Scientist: How does a small helical protein grip a surface where charged side chains lie among exposed aromatic rings? It must cover the rings without stranding the charges. Our target is lysophospholipase L1 from Oscillospiraceae, possibly just one domain of it.

The target reads: MKRLTQIQVLGDSVLKGVQVDPATNRYITKNEIDIPALEREFGLVVRNQSHFGATCVKGARLLDRLLSRAEPCDAVVMDFGGNDCDYTWPEIAADPAGTHQPHVPPTEFKERYRTMIRKIQERDMVPVLVTLPPLEPQRFFDWWCKDLDQPAVRRWLGGISNIYAHQEHYSRIVEQVAREEGAALVDVRGTFLNHGHLETLICADGTHPNSAGQELITQAFREFGLRWEKALRQQTA

The starting binder reads: DEDNVAFLRDFNYDELIDAGIFLASQFKARYQAIAGNTTDLDEKLEKGEEYFGQFSYDELVAMAAEVMSRYFR

Structure prediction before any mutation:
């Protein structure tokens, strides 16, 4: 393992710092993930290329663009899954008896992550995967299905809790592929679950972490950084 | 509305294309009303970046902001 200094982040709206303003119910970019503090503590230079709505398909294109450049990079942080596991809810509402696929089905999601990890490792860089912050499933349903035939969507879902369970499945895939391919992992989901009272960490859209949730994301990355430095010292001692 | 525009102007062009595809897929009826409802939106969504990449930065912002404005009244 090696010292990490030059960091590229390929993520979605979670690491972009998108929130819902509780006063207006409108989206804002209010990134309170304290990247500058992490940069100071660990001696990092972080370039954050997180995109609202990005899936791992977009992530793969961003990675290819990154790898085509001869810029210094020690690690690539990848935060995908939230949009990959999502559905096009109007289609479900219009055909609740039908079959519907998430935007990137689980097998494809895992295989694309495996490919990205291997491309990073081939360049002697460290792939760092991020688990998914939990959803608040009732808020999620109320927000994203507001203008839809909600009884029809509920019939397809079988239960609101399946919104949470389905997204959890993708977070477990991230953990699994990181373990299988020897990638590093920042366990954001675990940090949220350890805190408890998830309703206090998630915006009104049931999707995006609020300011308190973003503090926990900072904490998860800080704990990872401390573990990495400890392992590096033990390797070289 | 100006708050939605401010949010979207934090996005780069590539990001606005992704946002446009997302909003069109989740809010089809509102998007079609804005786009003149003369196009097959399902075909446009299948084309994805090929279709949405034909719009300028300002056009993508305006279309996305209008969809968001009608959703968050």
């Amino acid at each position: 393992m090696k010292r990490l200094t030059q960091i590229q982040v390929l993520g979605d709206s979670v690491l972009k710092g998108v929130q819902v303003d509780p006063a207006t119910n409108r989206y804002i970019t209010k990134n309170e993930i304290d990247i500058p503090a992490l940069e100071r503590e660990f001696g990092l230079v972080v370039r954050n290329q997180s995109h609202f709505g990005a899936t791992c398909v977009k992530g793969a294109r961003l990675l290819d663009r990154l790898l085509s450049r001869a810029e210094p990079c020690d690690a690539v942080v990848m935060d995908f899954g939230g949009n990959d596991c999502d559905y096009t809810w109007p289609e479900i509402a219009a055909d609740p008896a039908g079959t519907h696929q998430p935007h990137v089905p689980p097998t494809e999601f895992k295989e694309r992550y495996r490919t990205m990890i291997r491309k990073i490792q081939e360049r002697d860089m460290v792939p760092v995967l991020v688990t998914l912050p939990p959803l608040e499933p009732q808020r999620f349903f109320d927000w994203w299905c507001k203008d839809l035939d909600q009884p029809a969507v509920r019939r397809w879902l079988g239960g609101i809790s399946n919104i949470y369970a389905h997204q959890e499945h993708y977070s477990r895939i991230v953990e699994q592929v990181a373990r299988e391919e020897g990638a590093a992992l920042v366990d954001v989901r675990g940090t949220f679950l350890n805190h408890g009272h998830l309703e206090t960490l998630i915006c009104a859209d049931g999707t995006h972490p609020n300011s308190a949730g973003q503090e926990l994301i900072t904490q998860a990355f800080r704990e990872f950084g401390l573990r990495w430095e400890k392992a590096l010292r033990q390797q070289t001692a | 509305d100006e708050d939605n525009v401010a949010f979207l102007r934090d996005f780069n062009y590539d990001e606005l294309i992704d946002a446009g595809i997302f909003l069109a897929s989740q809010f089809k009826a509102r998007y079609q009303a804005i786009a003149g409802n003369t196009t097959d939106l399902d075909e446009k969504l299948e084309k994805g970046e090929e279709y949405f990449g034909q719009f300028s930065y300002d056009e993508l912002v305006a279309m996305a902001a209008e969809v968001m404005s009608r959703y968050f009244r």

Colleague: All the structures and binding outcomes here are computed, and none is measured.

Scientist: What does D14E/E15G/F72L do? The binder's Asp14 touches target His51 and pairs with Lys58. Its Glu15 meets the target's Lys16, His51 and Phe52 backbone, and its Phe72 rests on target Tyr27 and Trp143.

Colleague: Predicted binding is essentially unchanged, so we keep the starting design. Glu14 adds a salt bridge to target Arg65, Gly15 only grazes His51, and Leu72 retains Trp143. Gains and losses may cancel.

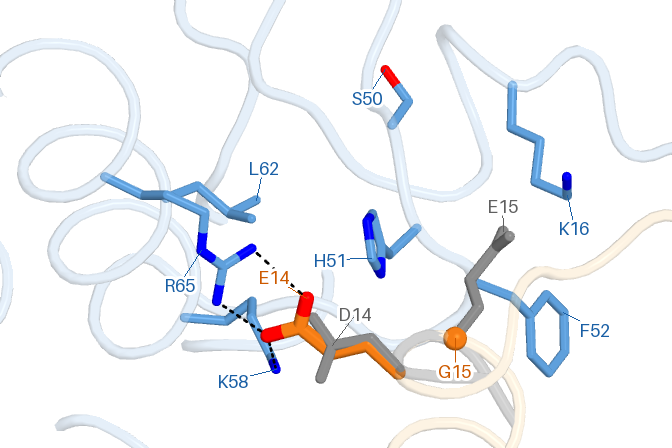
D14E and E15G near target Lys16, His51, Lys58 and Arg65, with old side chains gray, new ones orange and target residues blue. Throughout, dashed lines are the polar contacts of just the one model drawn; the text follows the consensus of the predictions, so the two can differ.

Scientist: And D3E/F7V/F72L? Besides Phe72, that replaces Asp3, which lies against target Arg26, and Phe7, nestled among the target's Val18, Tyr27, Ile28 and Phe52.

Colleague: This mutant is predicted to bind far more weakly, with no reliable docking position. I suspect valine is too small to fill Phe7's hydrophobic niche, though the swaps aren't separated.

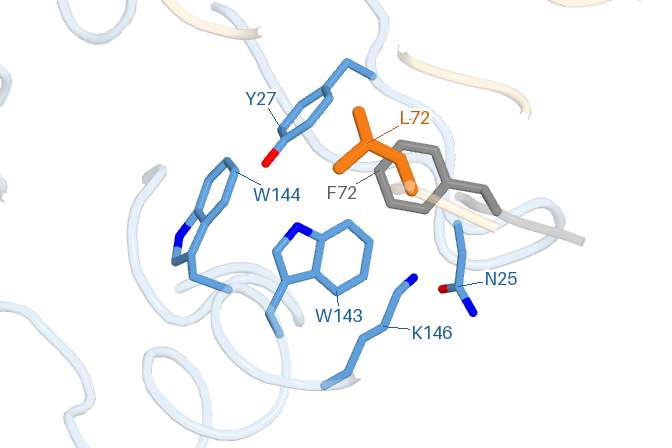
F72L beside target Tyr27, Trp143 and Trp144.

Scientist: What about F22V/F27Y/F72M? The binder's Phe22 covers target Phe52 and Trp144, its Phe27 also meets Trp144, and Phe72 sits on Tyr27 and Trp143.

Colleague: The combination is computed to be unfavorable, and its placement is uncertain. Altering three rings together may disturb the cover over the target's aromatics.

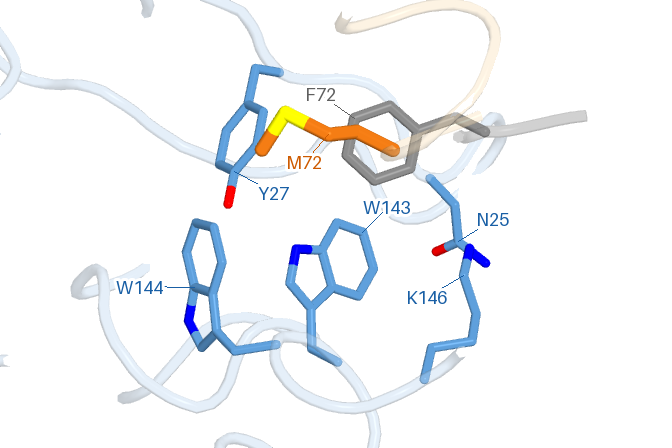
F72M near target Tyr27, Trp143 and Lys146.

Scientist: Then N4K, where the binder's Asn4 only brushes target Arg26?

Colleague: It is predicted to bind far more tightly and becomes the best design so far. Lys4 makes no lasting contact. Elsewhere, binder Phe22, Lys28 and Leu41 gain packing on target Gly53, Glu91 and Val57 respectively, while Asp14 loses its partners and Phe22 leaves Trp144. The binder may settle differently, but the contacts don't explain so large a gain.

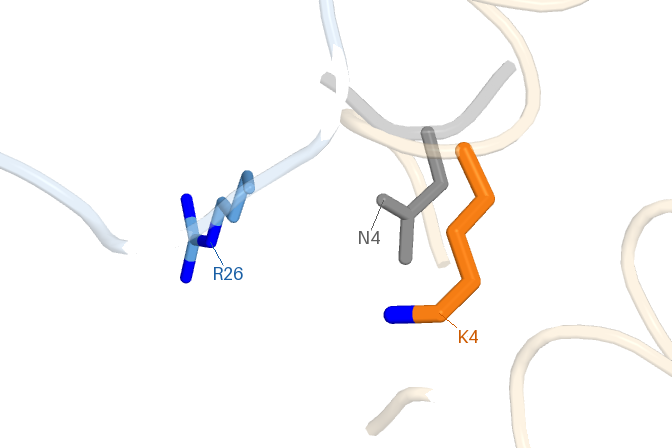
N4K and target Arg26.

Scientist: Building on that, D42N/E49D/F72W? Binder Asp42 pairs with target Arg112, Glu49 pairs with Lys58 and Arg61, and Phe72 now lies on Tyr27 and Trp144.

Colleague: Computed to be strongly unfavorable, without a dependable model of the complex. Neutralizing one acid and shortening another could break the salt bridges, or tryptophan could be too bulky.

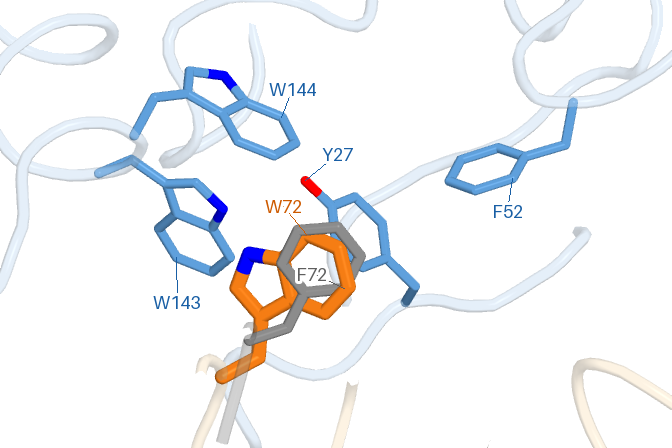
F72W near target Tyr27, Phe52, Trp143 and Trp144.

Scientist: How does K4N/S25R/L41N fare? Binder Lys4 has no stable partner, Ser25 skims target Thr88, and Leu41 contacts Val57, Val104 and Glu108.

Colleague: The mutant is predicted to bind more tightly, so it is the best design so far, with Asn4 restored. Arg25 lies against target His103 and hydrogen-bonds to the Gly53 backbone, while its own backbone bonds to Thr88. Asn41 stays against Val57 and hydrogen-bonds to Glu108 and the His103 backbone. The lost Asp14 and Phe22 contacts also return. Satisfying the target's polar groups probably helps, but no swap earns sole credit.

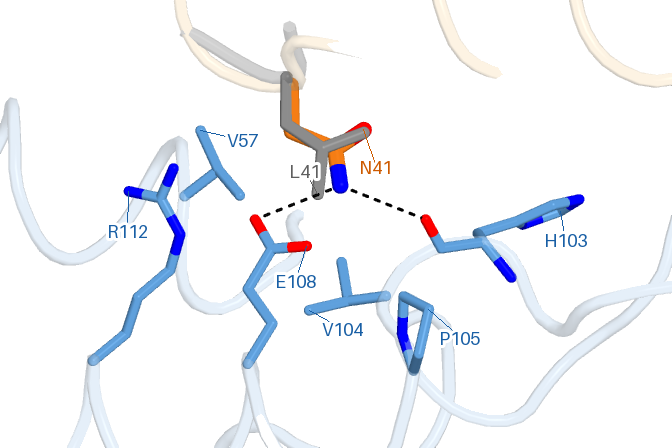
L41N among target Val57, His103, Val104 and Glu108.

Scientist: And D14E alone? The binder's Asp14 now touches target His51 and pairs with Lys58 and Arg65.

Colleague: The swap is computed to be neutral and isn't kept. Glu14 forms the same salt bridges, with minor contact shifts elsewhere. Flexible basic partners can presumably accommodate either length of acid.

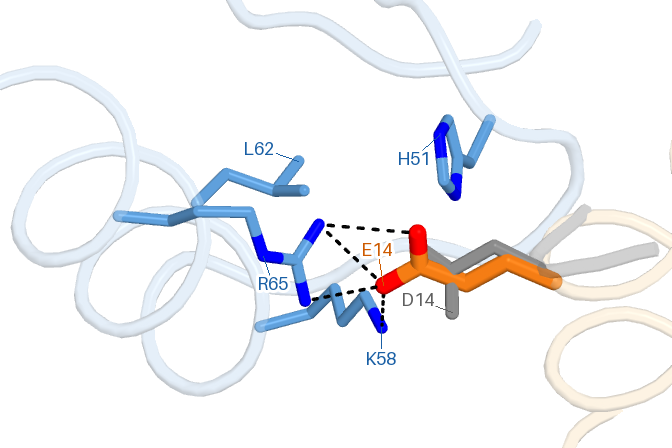
D14E facing target His51, Lys58 and Arg65.

Scientist: What of D1Y/D18T/L45M? Binder Asp1 pairs with target Arg26, Asp18 bonds to His51 and pairs with Lys58, and Leu45 rests against Val57, Lys58 and Arg61.

Colleague: That one is predicted to bind more weakly. Tyr1 finds no regular partner, and Thr18 keeps the His51 bond and touches Ala54 but loses Lys58. Met45 keeps leucine's neighbors, while binder Asp42 loses a backbone bond to Arg61. Giving up the salt bridges is a plausible cause.

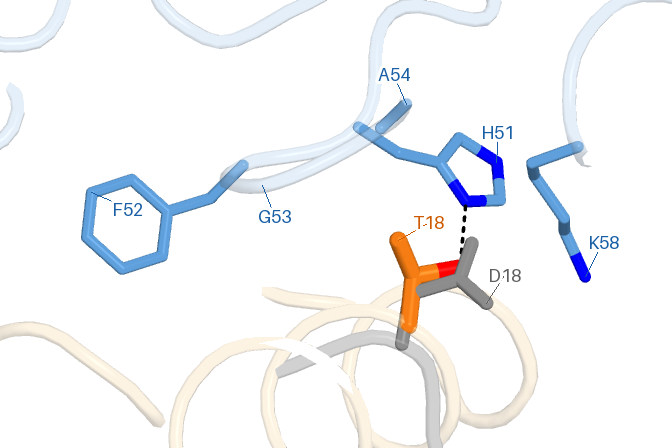
D18T near target His51, Ala54 and Lys58.

Scientist: Suppose Leu45 changes in L45M/M68I/F72M instead? Binder Met68 touches target Tyr27, and Phe72 touches Tyr27 and Trp144.

Colleague: This too is computed to be unfavorable. Both new methionines keep the old partners, but Ile68 drops Tyr27, perhaps lacking the reach. Binder Phe22 loses Trp144, and Asp42 again loses its Arg61 bond. Both mutants carrying Met45 share that last loss, so it is also a suspect.

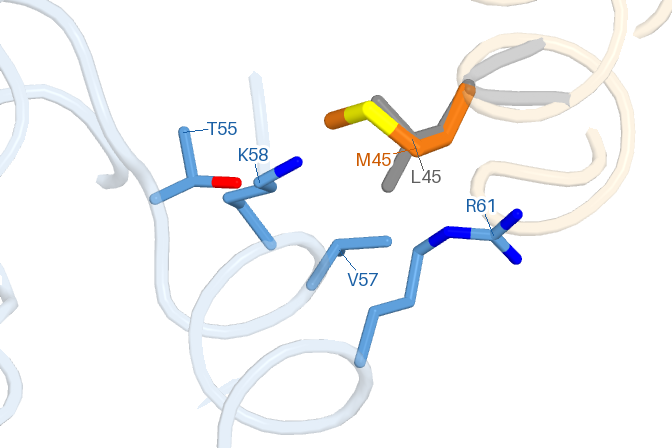
L45M against target Val57, Lys58 and Arg61.

Scientist: How about Y13K/D14S/F72L? Binder Tyr13 has no consistent contact, Asp14 meets target His51, Lys58 and Arg65, and Phe72 lies on Tyr27 and Trp144.

Colleague: Tighter binding is predicted, making this the best design so far. Lys13 stays free, Ser14 gives up the salt bridges, and Leu72 keeps both aromatic partners. Binder Arg25 gains a bond to the target's His103 backbone, while binder Gln26 bonds to Asp86 and touches Trp144. Those gains may explain it, though I can't assign them to one swap. The acid at 14 appears dispensable.

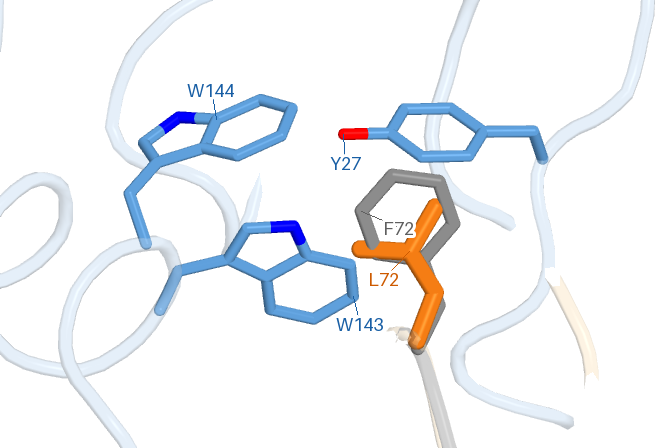
F72L beside target Tyr27, Trp143 and Trp144.

Scientist: From there, R73H? The binder's terminal Arg73 bonds through its backbone to target Lys146.

Colleague: No real difference is predicted, and Arg73 stays. His73 leans on Lys146 and hydrogen-bonds to target Asp147, probably an even trade at a mobile chain end.

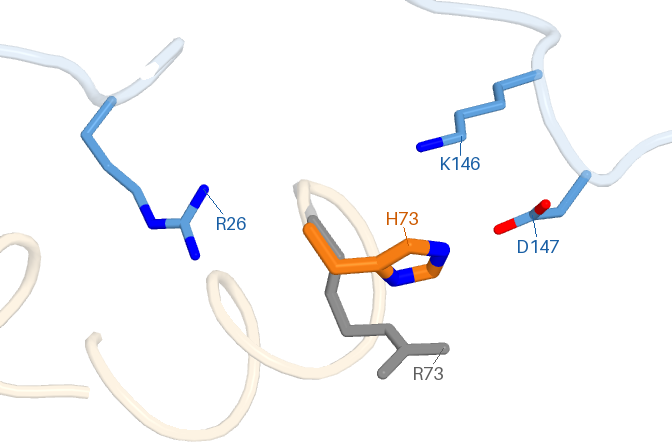
R73H near target Lys146 and Asp147.

Scientist: And D1E/F7L/N41K? Binder Asp1 pairs with target Arg26, Phe7 fills the niche beside Phe52, and Asn41 bonds to His103 and Glu108.

Colleague: Much weaker binding is predicted, and no trustworthy complex emerges. Shrinking Phe7 again accompanies a large loss, but lysine might equally disrupt the hydrogen bonds at 41.

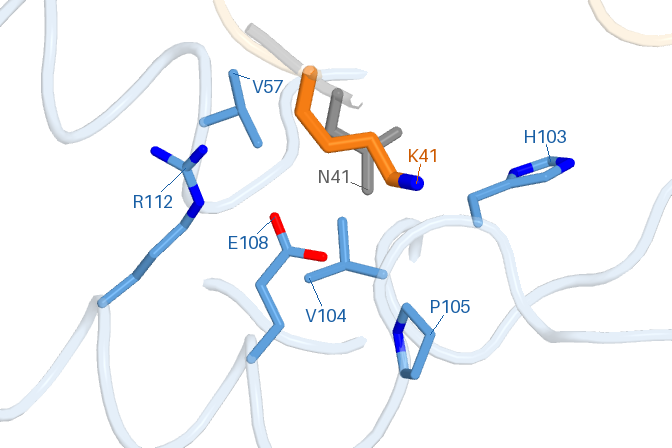
N41K near target Val57, His103, Glu108 and Arg112.

Scientist: What does V5I do? The binder's Val5 has no persistent contact with the target.

Colleague: It is computed to be about neutral and isn't carried forward. Ile5 stays off the interface too, so the extra carbon likely has nothing to add.

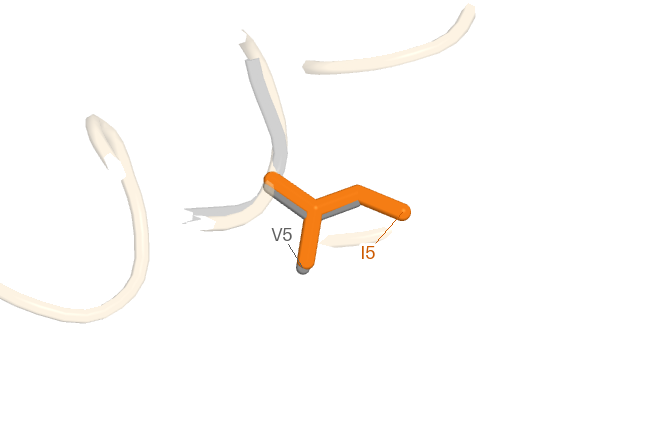
V5I, with no target residue close enough to draw.

Scientist: Consider A19G/D42S/E49L. Binder Ala19 grazes target Phe52, Asp42 engages Arg61 and Arg112, and Glu49 pairs with Lys58 and Arg61.

Colleague: These swaps are computed to be very unfavorable together, leaving the binder's position unresolved. Removing both acids probably strands the target's positive charges, and glycine may also loosen the helix.

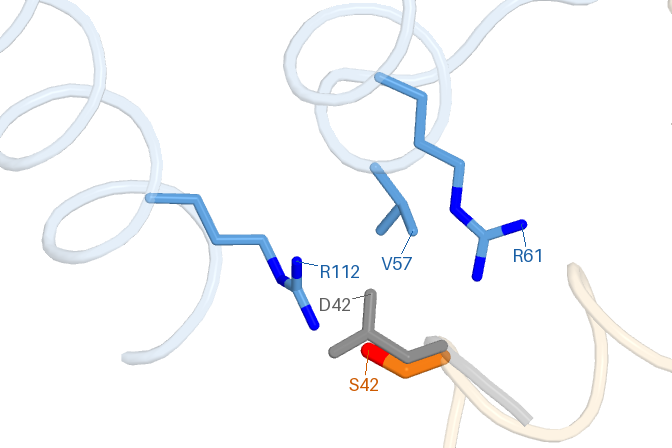
D42S near target Val57, Arg61 and Arg112, with the mutant laid onto the earlier design's pose.

Scientist: And N41H alone? The binder's Asn41 sits against target Val57 and bonds to Glu108 and the His103 backbone.

Colleague: The mutant is predicted to bind far more weakly. Yet His41 makes the same contacts, and binder Lys28 even gains a salt bridge to target Glu91, so contacts don't explain it. A rigid ring may fit poorly where asparagine and leucine are tolerated.

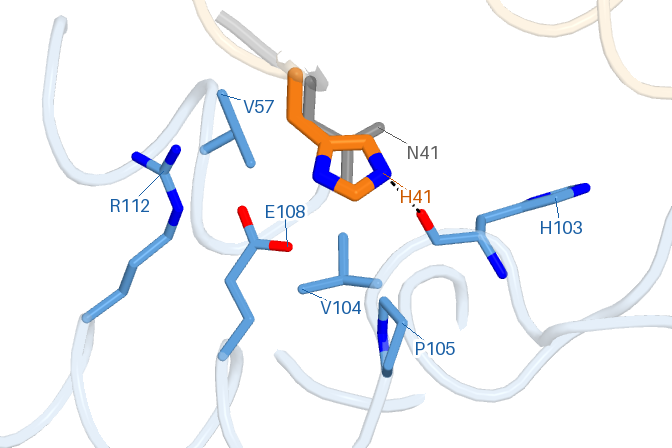
N41H among target Val57, His103 and Glu108.

Scientist: Which design is best overall?

Colleague: The one carrying Y13K/D14S/S25R/L41N/F72L. Its interface is modelled with confidence, and it is predicted to bind far more tightly than the starting design.

Its sequence is: DEDNVAFLRDFNKSELIDAGIFLARQFKARYQAIAGNTTDNDEKLEKGEEYFGQFSYDELVAMAAEVMSRYLR

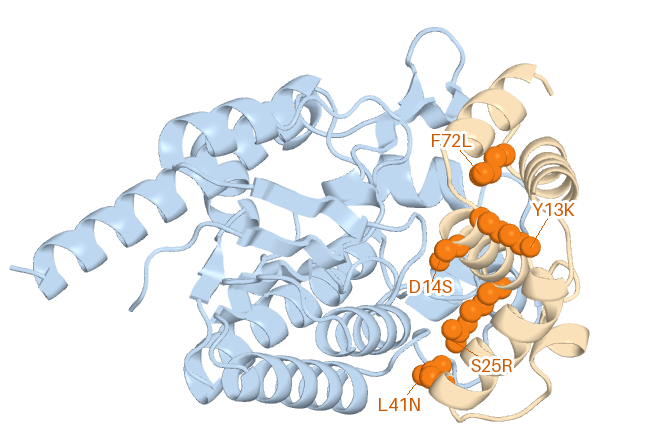
The final complex, with the target pale blue, the binder pale orange and side chains that differ from the start as orange spheres.

Scientist: So what does this target want from a binder?

Colleague: The predictions favor hydrophobic cover for its aromatics: binder Phe7 in the Val18, Tyr27, Ile28 and Phe52 niche, Phe11 and Phe22 on Phe52, Phe27 on Trp144, and Met68 on Tyr27, with leucine sufficient at 72. They favor acids facing its basic residues, with binder Asp1 at Arg26, Asp18 and Glu49 at Lys58, and Asp42 at Arg112, and Leu45 against Val57 and Arg61. They also favor hydrogen bonding from binder Arg25, Gln26 and Asn41 to the region around target Asp86, His103 and Glu108. Binder positions 5, 14 and 73 tolerate the swaps tried. They argue against shrinking Phe7, altering Asp42 and Glu49 together, or putting histidine at 41, though only that last warning comes from a swap made alone.